# Minibinder design against a Leptospira Sce7726 family protein

Target, a Sce7726 family protein from Leptospira (possibly one domain of it): MKEDDLKIQLLNFLLKKTTKWVFLASEVPFLSMSRFIDLCAGTTRRTYAFEVKSDKDSLVRLNGQLKDMLQSFDYVIVVTTEKHVKNVLKNTPKKVGVYISNGIHLKVLRKPKLNEKLNSISVLSFILKSELIKAYRSLLPNLNINAFEVRKIIAKNINQKEIVKLKRIALKNKYERRTEVFLKEIGNKITGDDLEILRSDFPINLKIAE

Starting minibinder, 63 residues: GALRVRLVGPTTFELSYEGDSMPVEVLGVPPEEVARNREPYVAMFQKHRRYFARQVRRVAARR

Predicted starting complex, target first:
């Protein structure tokens, strides 16, 4: 079972819920482009990170990936297959959710728990330097400081609840348009071409003339 | 088939696939910035060529 097949099953699973998703995006970079999230989703109140482990994937990097996601996301879930599920259940934190594919649909084997311990520097890494400067200009000594220094100053002076809210707003603003396009373009069935729309690097500011 | 991409207006690219073509306008970007970033835009269209080839075919089918 290929990665795209699991992503399609995950999207079908998420879209069947009554939850109102304000954004969906795939291949989302974080930690200064050192990591990518397979699927990122959010509501007005919570953010979700999904790691997809297909039959051909190695689990060697999984715990490092989950550790990094747990610094920034309210809920972290692994989506996988029968090949990997025993190892995933045994070797991942219990707060991490586990969904398994039967080939067609996803089933919840372990519910995710709310991750209460976030890292403010990690959370701020989802927000562009320009946006942080715009929001907190008065805290910054000058505009020539690098993104890491900007994040450090903000993390030191702004409470985490406000920072987490800023991240949710930034992600919503960045990805809501592609989510709207995706939901409009999917027909009765989600295809691999439809998945391209959700990619974080997909060009959303385009008009296709007739 | 290959997707072909050509800048044909200040903010408009022509995408061609298997004998058909469609214009695609870049929104909210000044023309000088589009021209400066022509190669990145072409690379972006090619990265998503399955999607854009499909759109070329859909537009052609309406004609």
């Amino acid at each position: 079972m290929k990665e795209d097949d699991l992503k399609i099953q995950l999207l079908n699973f998420l879209l069947k819920k009554t939850t109102k998703w304000v954004f969906l995006a795939s291949e989302v970079p974080f930690l200064s482009m050192s990591r990518f999230i397979d699927l990122c989703a959010g509501t007005t109140r919570r953010t979700y990170a999904f790691e997809v482990k297909s039959d051909k994937d190695s689990l060697v990097r999984l715990n490092g990936q989950l550790k990094d996601m747990l610094q920034s996301f309210d809920y972290v879930i692994v989506v996988t297959t029968e090949k990997h599920v025993k190892n995933v259940l045994k070797n991942t934190p219990k707060k991490v959710g586990v969904y398994i594919s039967n080939g067609i649909h996803l089933k919840v084997l372990r519910k995710p728990k709310l991750n209460e311990k976030l890292n403010s520097i990690s959370v701020l890494s989802f927000i562009l330097k320009s946006e942080l400067i715009k929001a907190y200009r008065s805290l910054l000594p000058n505009l020539n400081i690098n993104a890491f220094e900007v994040r450090k100053i903000i993390a030191k002076n702004i409470n985490q609840k406000e920072i987490v809210k800023l991240k949710r707003i930034a992600l919503k603003n960045k990805y809501e348009r592609r989510t709207e396009v995706f939901l409009k373009e999917i027909g009765n069935k989600i295809t691999g071409d439809d998945l391209e729309i959700l990619r974080s690097d997909f060009p959303i500011n385009l008009k296709i003339a007739e | 088939g290959a997707l072909r991409v050509r800048l044909v207006g200040p903010t408009t690219f022509e995408l061609s696939y298997e004998g058909d073509s469609m214009p695609v306008e870049v929104l909210g970007v000044p023309p000088e910035e589009v021209a400066r970033n022509r190669e990145p835009y072409v690379a972006m269209f090619q990265k998503h060529r399955r999607y854009f080839a499909r759109q070329v075919r859909r537009v052609a089918a309406r004609r």

The site lies at the C-terminal end of the target sequence. The binder's third strand and the following loop form backbone hydrogen bonds with target Asn205, Lys207 and Ala209. Its second helix covers the target's hydrophobic Ile197, Phe202, Pro203, Leu206 and Ile208, and reaches the acidic Glu185, Asp193, Glu196 and Asp201.

All structures and binding outcomes here are computed rather than measured. Each candidate makes replacements in the running best, which is initially the starting binder.

## Candidate 1

Replacing Leu27 with Asp and Tyr51 with Trp is predicted to render the binder far less potent at binding the target. Leu27 normally lies against target Asn205, Leu206 and Lys207, and Tyr51 against target Ile197 and Phe202. The variant cannot be placed reliably, so its contacts are unknown. A charge in place of leucine or an oversized ring could each spoil the packing, and their effects cannot be separated.

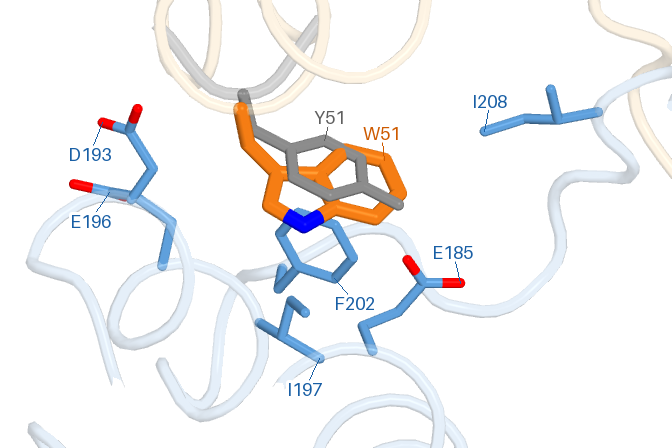
Tyr51 to Trp near target Glu185, Ile197 and Phe202, with the old side chain gray, the new one orange and target residues blue. In every panel, a dashed line is a polar contact in that particular model; the text counts only contacts that most of the models share.

## Candidate 2

The variant with Pro23 to Asp and Glu25 to Tyr shows essentially no change in predicted affinity. Both strand positions keep their backbone hydrogen bonds, to target Ala209 and Lys207 respectively. The tyrosine adds packing against those two residues, while the proline's packing on Ala209 disappears. The pairing seems to depend mainly on the backbone, and neither replacement is kept.

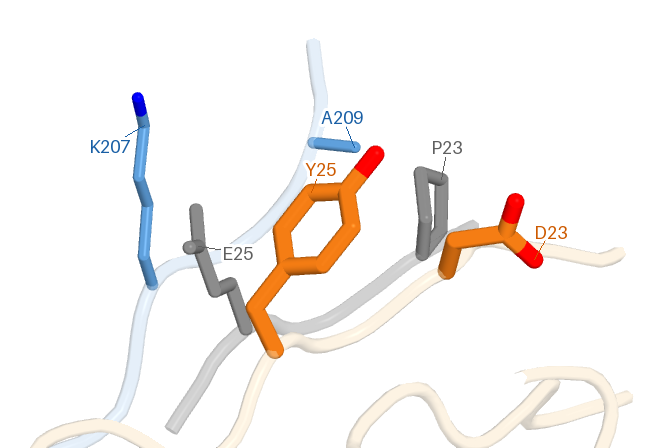
Pro23 to Asp and Glu25 to Tyr beside target Lys207 and Ala209.

## Candidate 3

As a variant of the running best, Asn37 to Gln is predicted to be about as effective a binder. This loop position has no lasting contact with the target in either form, so lengthening its amide side chain probably offers little. Asn37 stays.

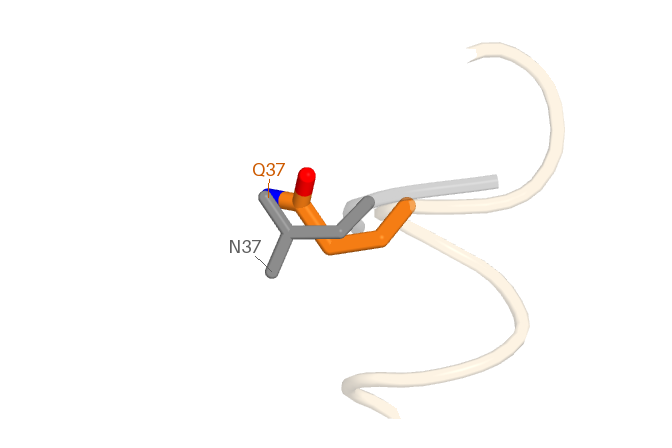
Asn37 to Gln, with no target residue near enough to draw.

## Candidate 4

After His48 to Lys and Arg54 to Met, the interface is expected to be far less stable. In the running best, His48 hydrogen-bonds to target Glu196 and rests on Asp201 and Phe202, while Arg54 forms a salt bridge with target Asp193 and a hydrogen bond with Thr191. No dependable bound arrangement emerges for the variant. Losing the ring at 48, the charge at 54, or both may be responsible, and the pair is dropped.

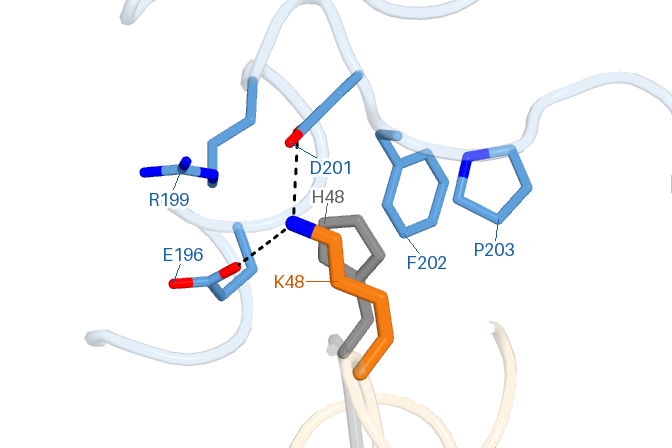
His48 to Lys among target Glu196, Arg199, Asp201, Phe202 and Pro203.

## Candidate 5

With Val59 to Trp, the binder is predicted to hold the target much as the running best does. This helix position trades contact with target Glu210 for contact with Ile208. A large ring on a hydrophobic residue is a reasonable chemical match, but it brings no evident benefit and is not kept.

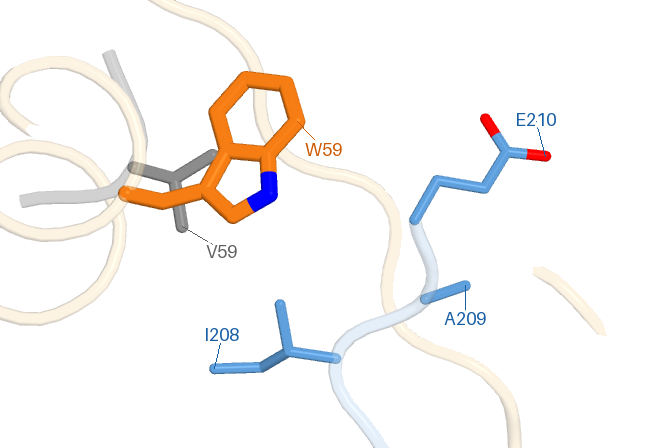
Val59 to Trp near target Ile208, Ala209 and Glu210.

## Candidate 6

Predicted binding by the Tyr51 to Glu variant trails far behind that of the running best. The ring that covered target Ile197 and Phe202 is gone, and the binder's placement becomes uncertain. Glutamate probably suits this spot poorly for two reasons: it covers hydrophobic surface badly, and it brings negative charge near target Glu185, Asp193 and Glu196. Tyr51 stays.

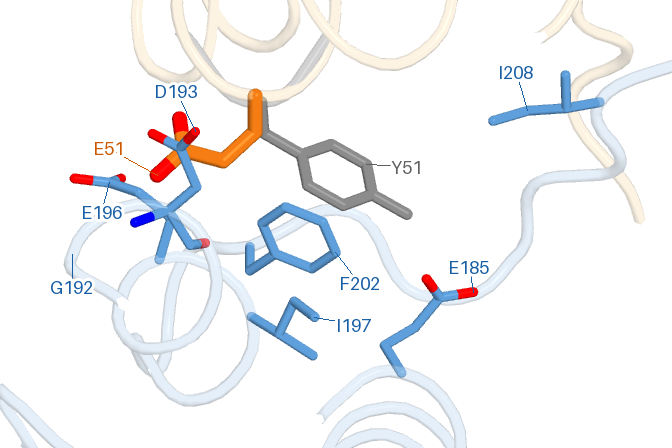
Tyr51 to Glu, laid onto the earlier design's pose, near target Glu185, Asp193, Glu196, Ile197 and Phe202.

## Candidate 7

Changing Ala2 to Glu and Pro23 to Arg leaves predicted potency about where it was. Position 2 makes no sustained target contact either way. Arg23 gives up the proline's packing on target Ala209 but retains the backbone hydrogen bond. Position 23 thus appears to tolerate either charge, though neither replacement is carried forward.

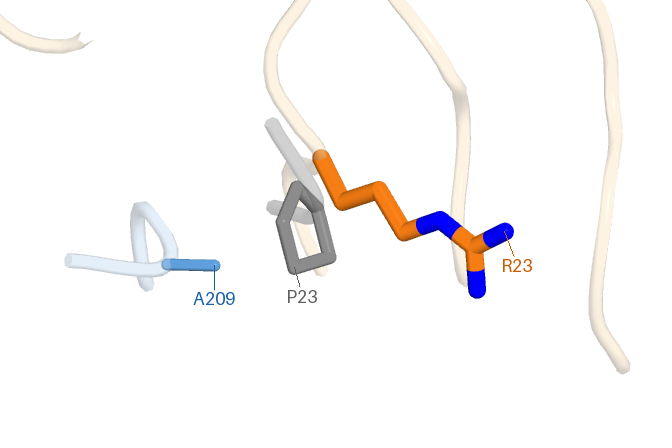
Pro23 to Arg beside target Ala209.

## Candidate 8

The variant with Phe45 to Val and Arg50 to Asn shows a gain in predicted affinity. Phe45 packed against target Leu206, which the smaller valine only grazes, and Asn50 gives up a salt bridge to target Asp193.

Elsewhere, binder Tyr41 now meets target Leu206 as Leu27 and Phe52 lose touch with it. Binder Val24 reaches target Ile208, and His48 hydrogen-bonds to the backbone of target Asp201. The gain may come from this resettling, though neither replacement can be credited alone. Both enter the running best.

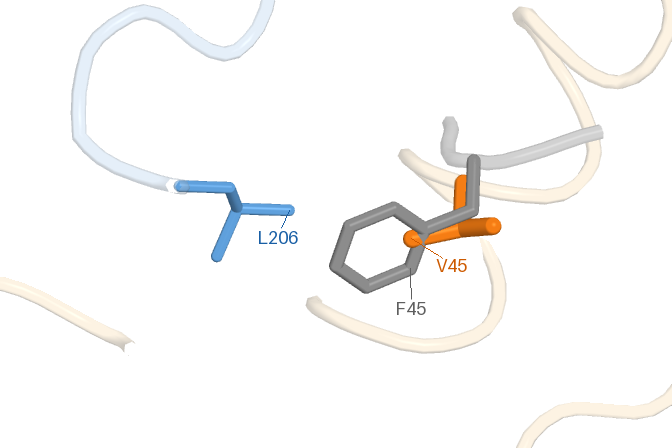
Phe45 to Val beside target Leu206.

## Candidate 9

As a variant of the running best, His48 to Tyr is predicted to be a stronger binder. Histidine hydrogen-bonded to target Glu196 and Asp201 and lay against Asp201, Phe202 and Pro203. Tyrosine keeps that packing, extends it to target Glu196 and Arg199, and hydrogen-bonds to Arg199 and Asp201. Binder Tyr51 and Arg54 also shift contacts from target Asp193 toward Glu185. A larger ring with a polar tip seems well suited to this partly charged, partly hydrophobic surface, and Tyr48 is carried forward.

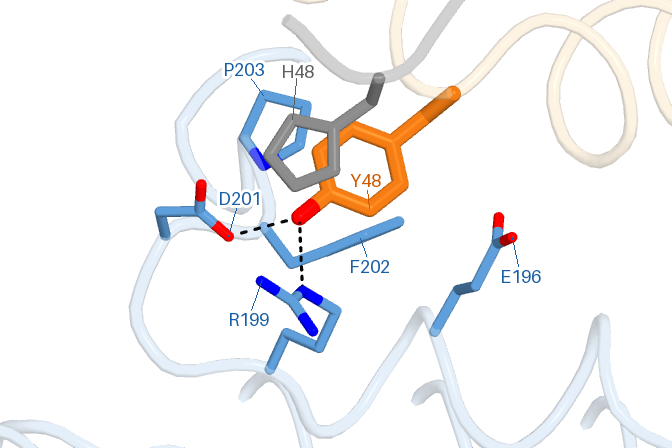
His48 to Tyr among target Glu196, Arg199, Asp201, Phe202 and Pro203.

## Candidate 10

After Phe52 to Ile, the modelled interface is far less stable. Phe52 sits against target Pro203 and Leu206, although the latter contact varies between models. With isoleucine, the binder finds no convincing position on the target. Hydrophobicity alone seems insufficient, perhaps because a shorter, branched side chain cannot fill the space of a flat ring. Phe52 stays.

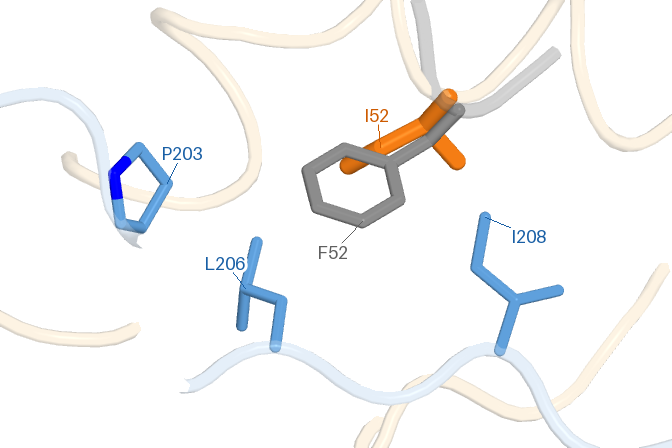
Phe52 to Ile near target Pro203, Leu206 and Ile208.

## Candidate 11

With Gln55 to Arg, the binder is predicted to hold the target far more loosely. Glutamine hydrogen-bonds to target Glu185 and touches Ile208. Arginine still touches Ile208 and forms salt bridges with target Glu185 and Glu210, but binder Tyr51 and Arg54 both lose their contacts with Glu185. It may displace its neighbors at a cost the new salt bridges do not repay. Gln55 stays.

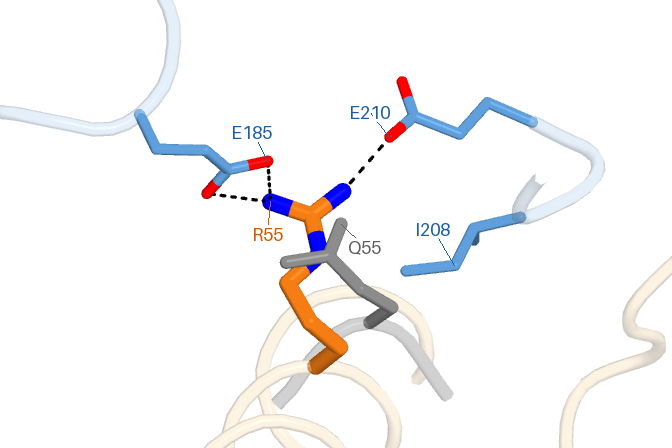
Gln55 to Arg near target Glu185, Ile208 and Glu210.

## Candidate 12

Computed binding by the variant with Glu25 to Lys and Val26 to Ile trails that of the running best. Position 25 keeps its backbone bond to target Lys207, and position 26 still meets target Leu206. However, binder Leu27 loses its packing on target Asn205, and Tyr41 its packing on Leu206. The bulkier isoleucine may crowd this area, but the charge reversal could also contribute. Neither is kept.

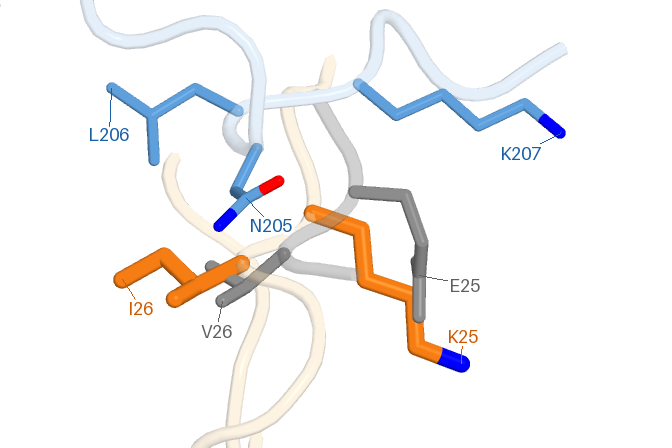
Glu25 to Lys and Val26 to Ile along target Asn205, Leu206 and Lys207.

## Candidate 13

Changing Met44 to Phe and Gln55 to Lys is predicted to render the binder far less potent. Met44 lies on target Asp201 and Pro203, and Gln55 links target Glu185 and Ile208. The variant's modelled complex is too uncertain to show what replaces these contacts. A positive charge at 55 may again be unfavorable, but the rigid ring at 44 could matter as well. Both are dropped.

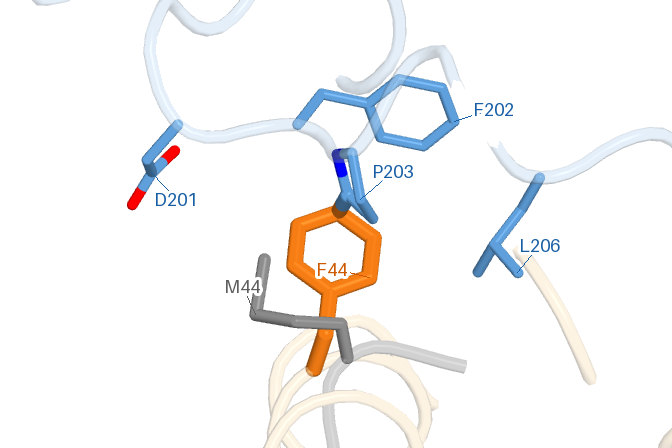
Met44 to Phe near target Asp201, Phe202, Pro203 and Leu206.

## Candidate 14

The variant with Leu27 to Ile and Val29 to Leu shows no real change in computed affinity. Ile27 preserves the backbone bond to target Asn205 and the packing on Asn205 and Lys207. Val29 only brushed target Asn205, and Leu29 makes no consistent contact. These conservative loop replacements seem to do much the same job as the originals and are not kept.

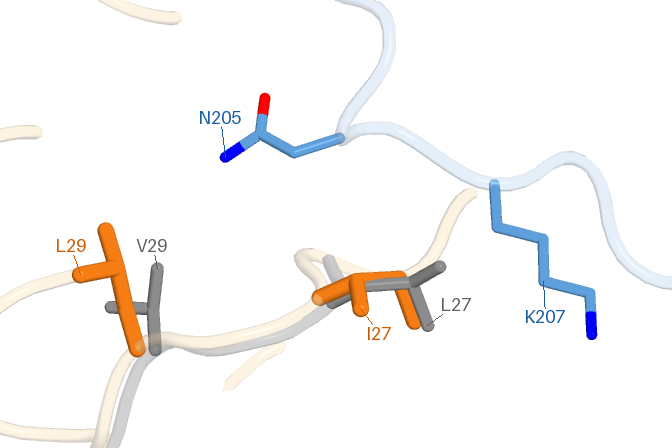
Leu27 to Ile and Val29 to Leu near target Asn205 and Lys207.

## Candidate 15

As a variant of the running best, Val59 to Ile is expected to bind about equally well. Isoleucine turns a glancing contact with target Ile208 into fuller packing. As with tryptophan, extra hydrophobic bulk here appears to add little, so Val59 stays.

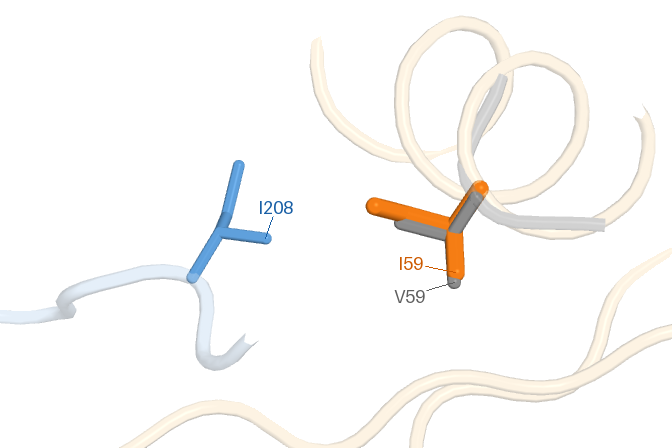
Val59 to Ile beside target Ile208.

## Candidate 16

After Met22 to Ile and Ala53 to Ile, the interface is predicted to be more stable. Position 22 rests on target Ile208 before and after, position 53 has no regular target contact, and binder Phe52 now also reaches Ile208. Isoleucine favors strands and might steady position 22, or Ile53 might adjust the helix's seating. The contacts do not settle which matters, and both are kept.

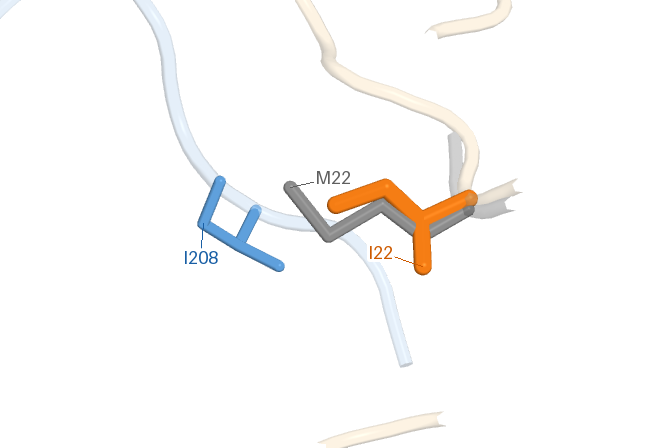
Met22 to Ile beside target Ile208.

## What the target wants from a binder

The overall best is candidate 16, which combines Met22 to Ile, Phe45 to Val, His48 to Tyr, Arg50 to Asn and Ala53 to Ile. It is predicted to bind far better than the start, with a confidently modelled interface.

Final sequence: GALRVRLVGPTTFELSYEGDSIPVEVLGVPPEEVARNREPYVAMVQKYRNYFIRQVRRVAARR

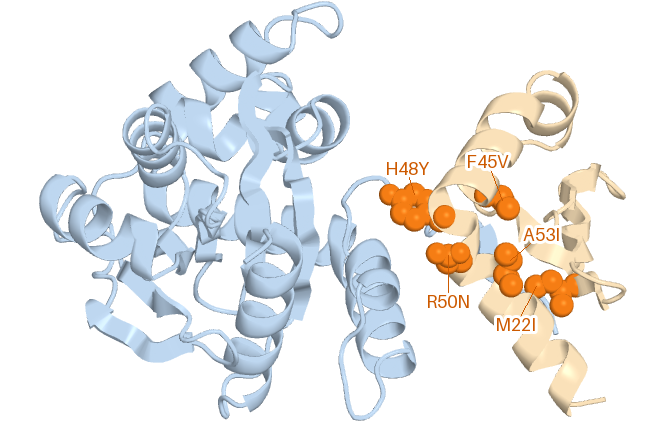
The final complex, with the target pale blue, the binder pale orange and side chains that differ from the start as orange spheres.

The predictions favor a binder that pairs its backbone at 23, 25 and 27 with target Ala209, Lys207 and Asn205, while aliphatic side chains at 22, 24 and 26 cover target Ile208 and Leu206. On the helix they favor aromatic rings: Tyr48 against target Glu196 and the loop from Arg199 to Pro203, Tyr51 on target Ile197 and Phe202, and Phe52 on target Pro203, Leu206 and Ile208. Neutral Gln55 is preferred beside them, and Val45 with Asn50 is favored as a pair. In the final model Asn50 hydrogen-bonds to target Asp193, and binder Lys47, Arg54, Arg58 and Arg62 form salt bridges with the surrounding target acids.

The predictions argue against glutamate at 51, isoleucine at 52 and arginine at 55, despite that last position's acidic neighbors. Asp27 with Trp51, Lys48 with Met54, Phe44 with Lys55 and, less severely, Lys25 with Ile26 are disfavored as pairs. The replacements tried at binder positions 2, 23, 29, 37 and 59 make little predicted difference.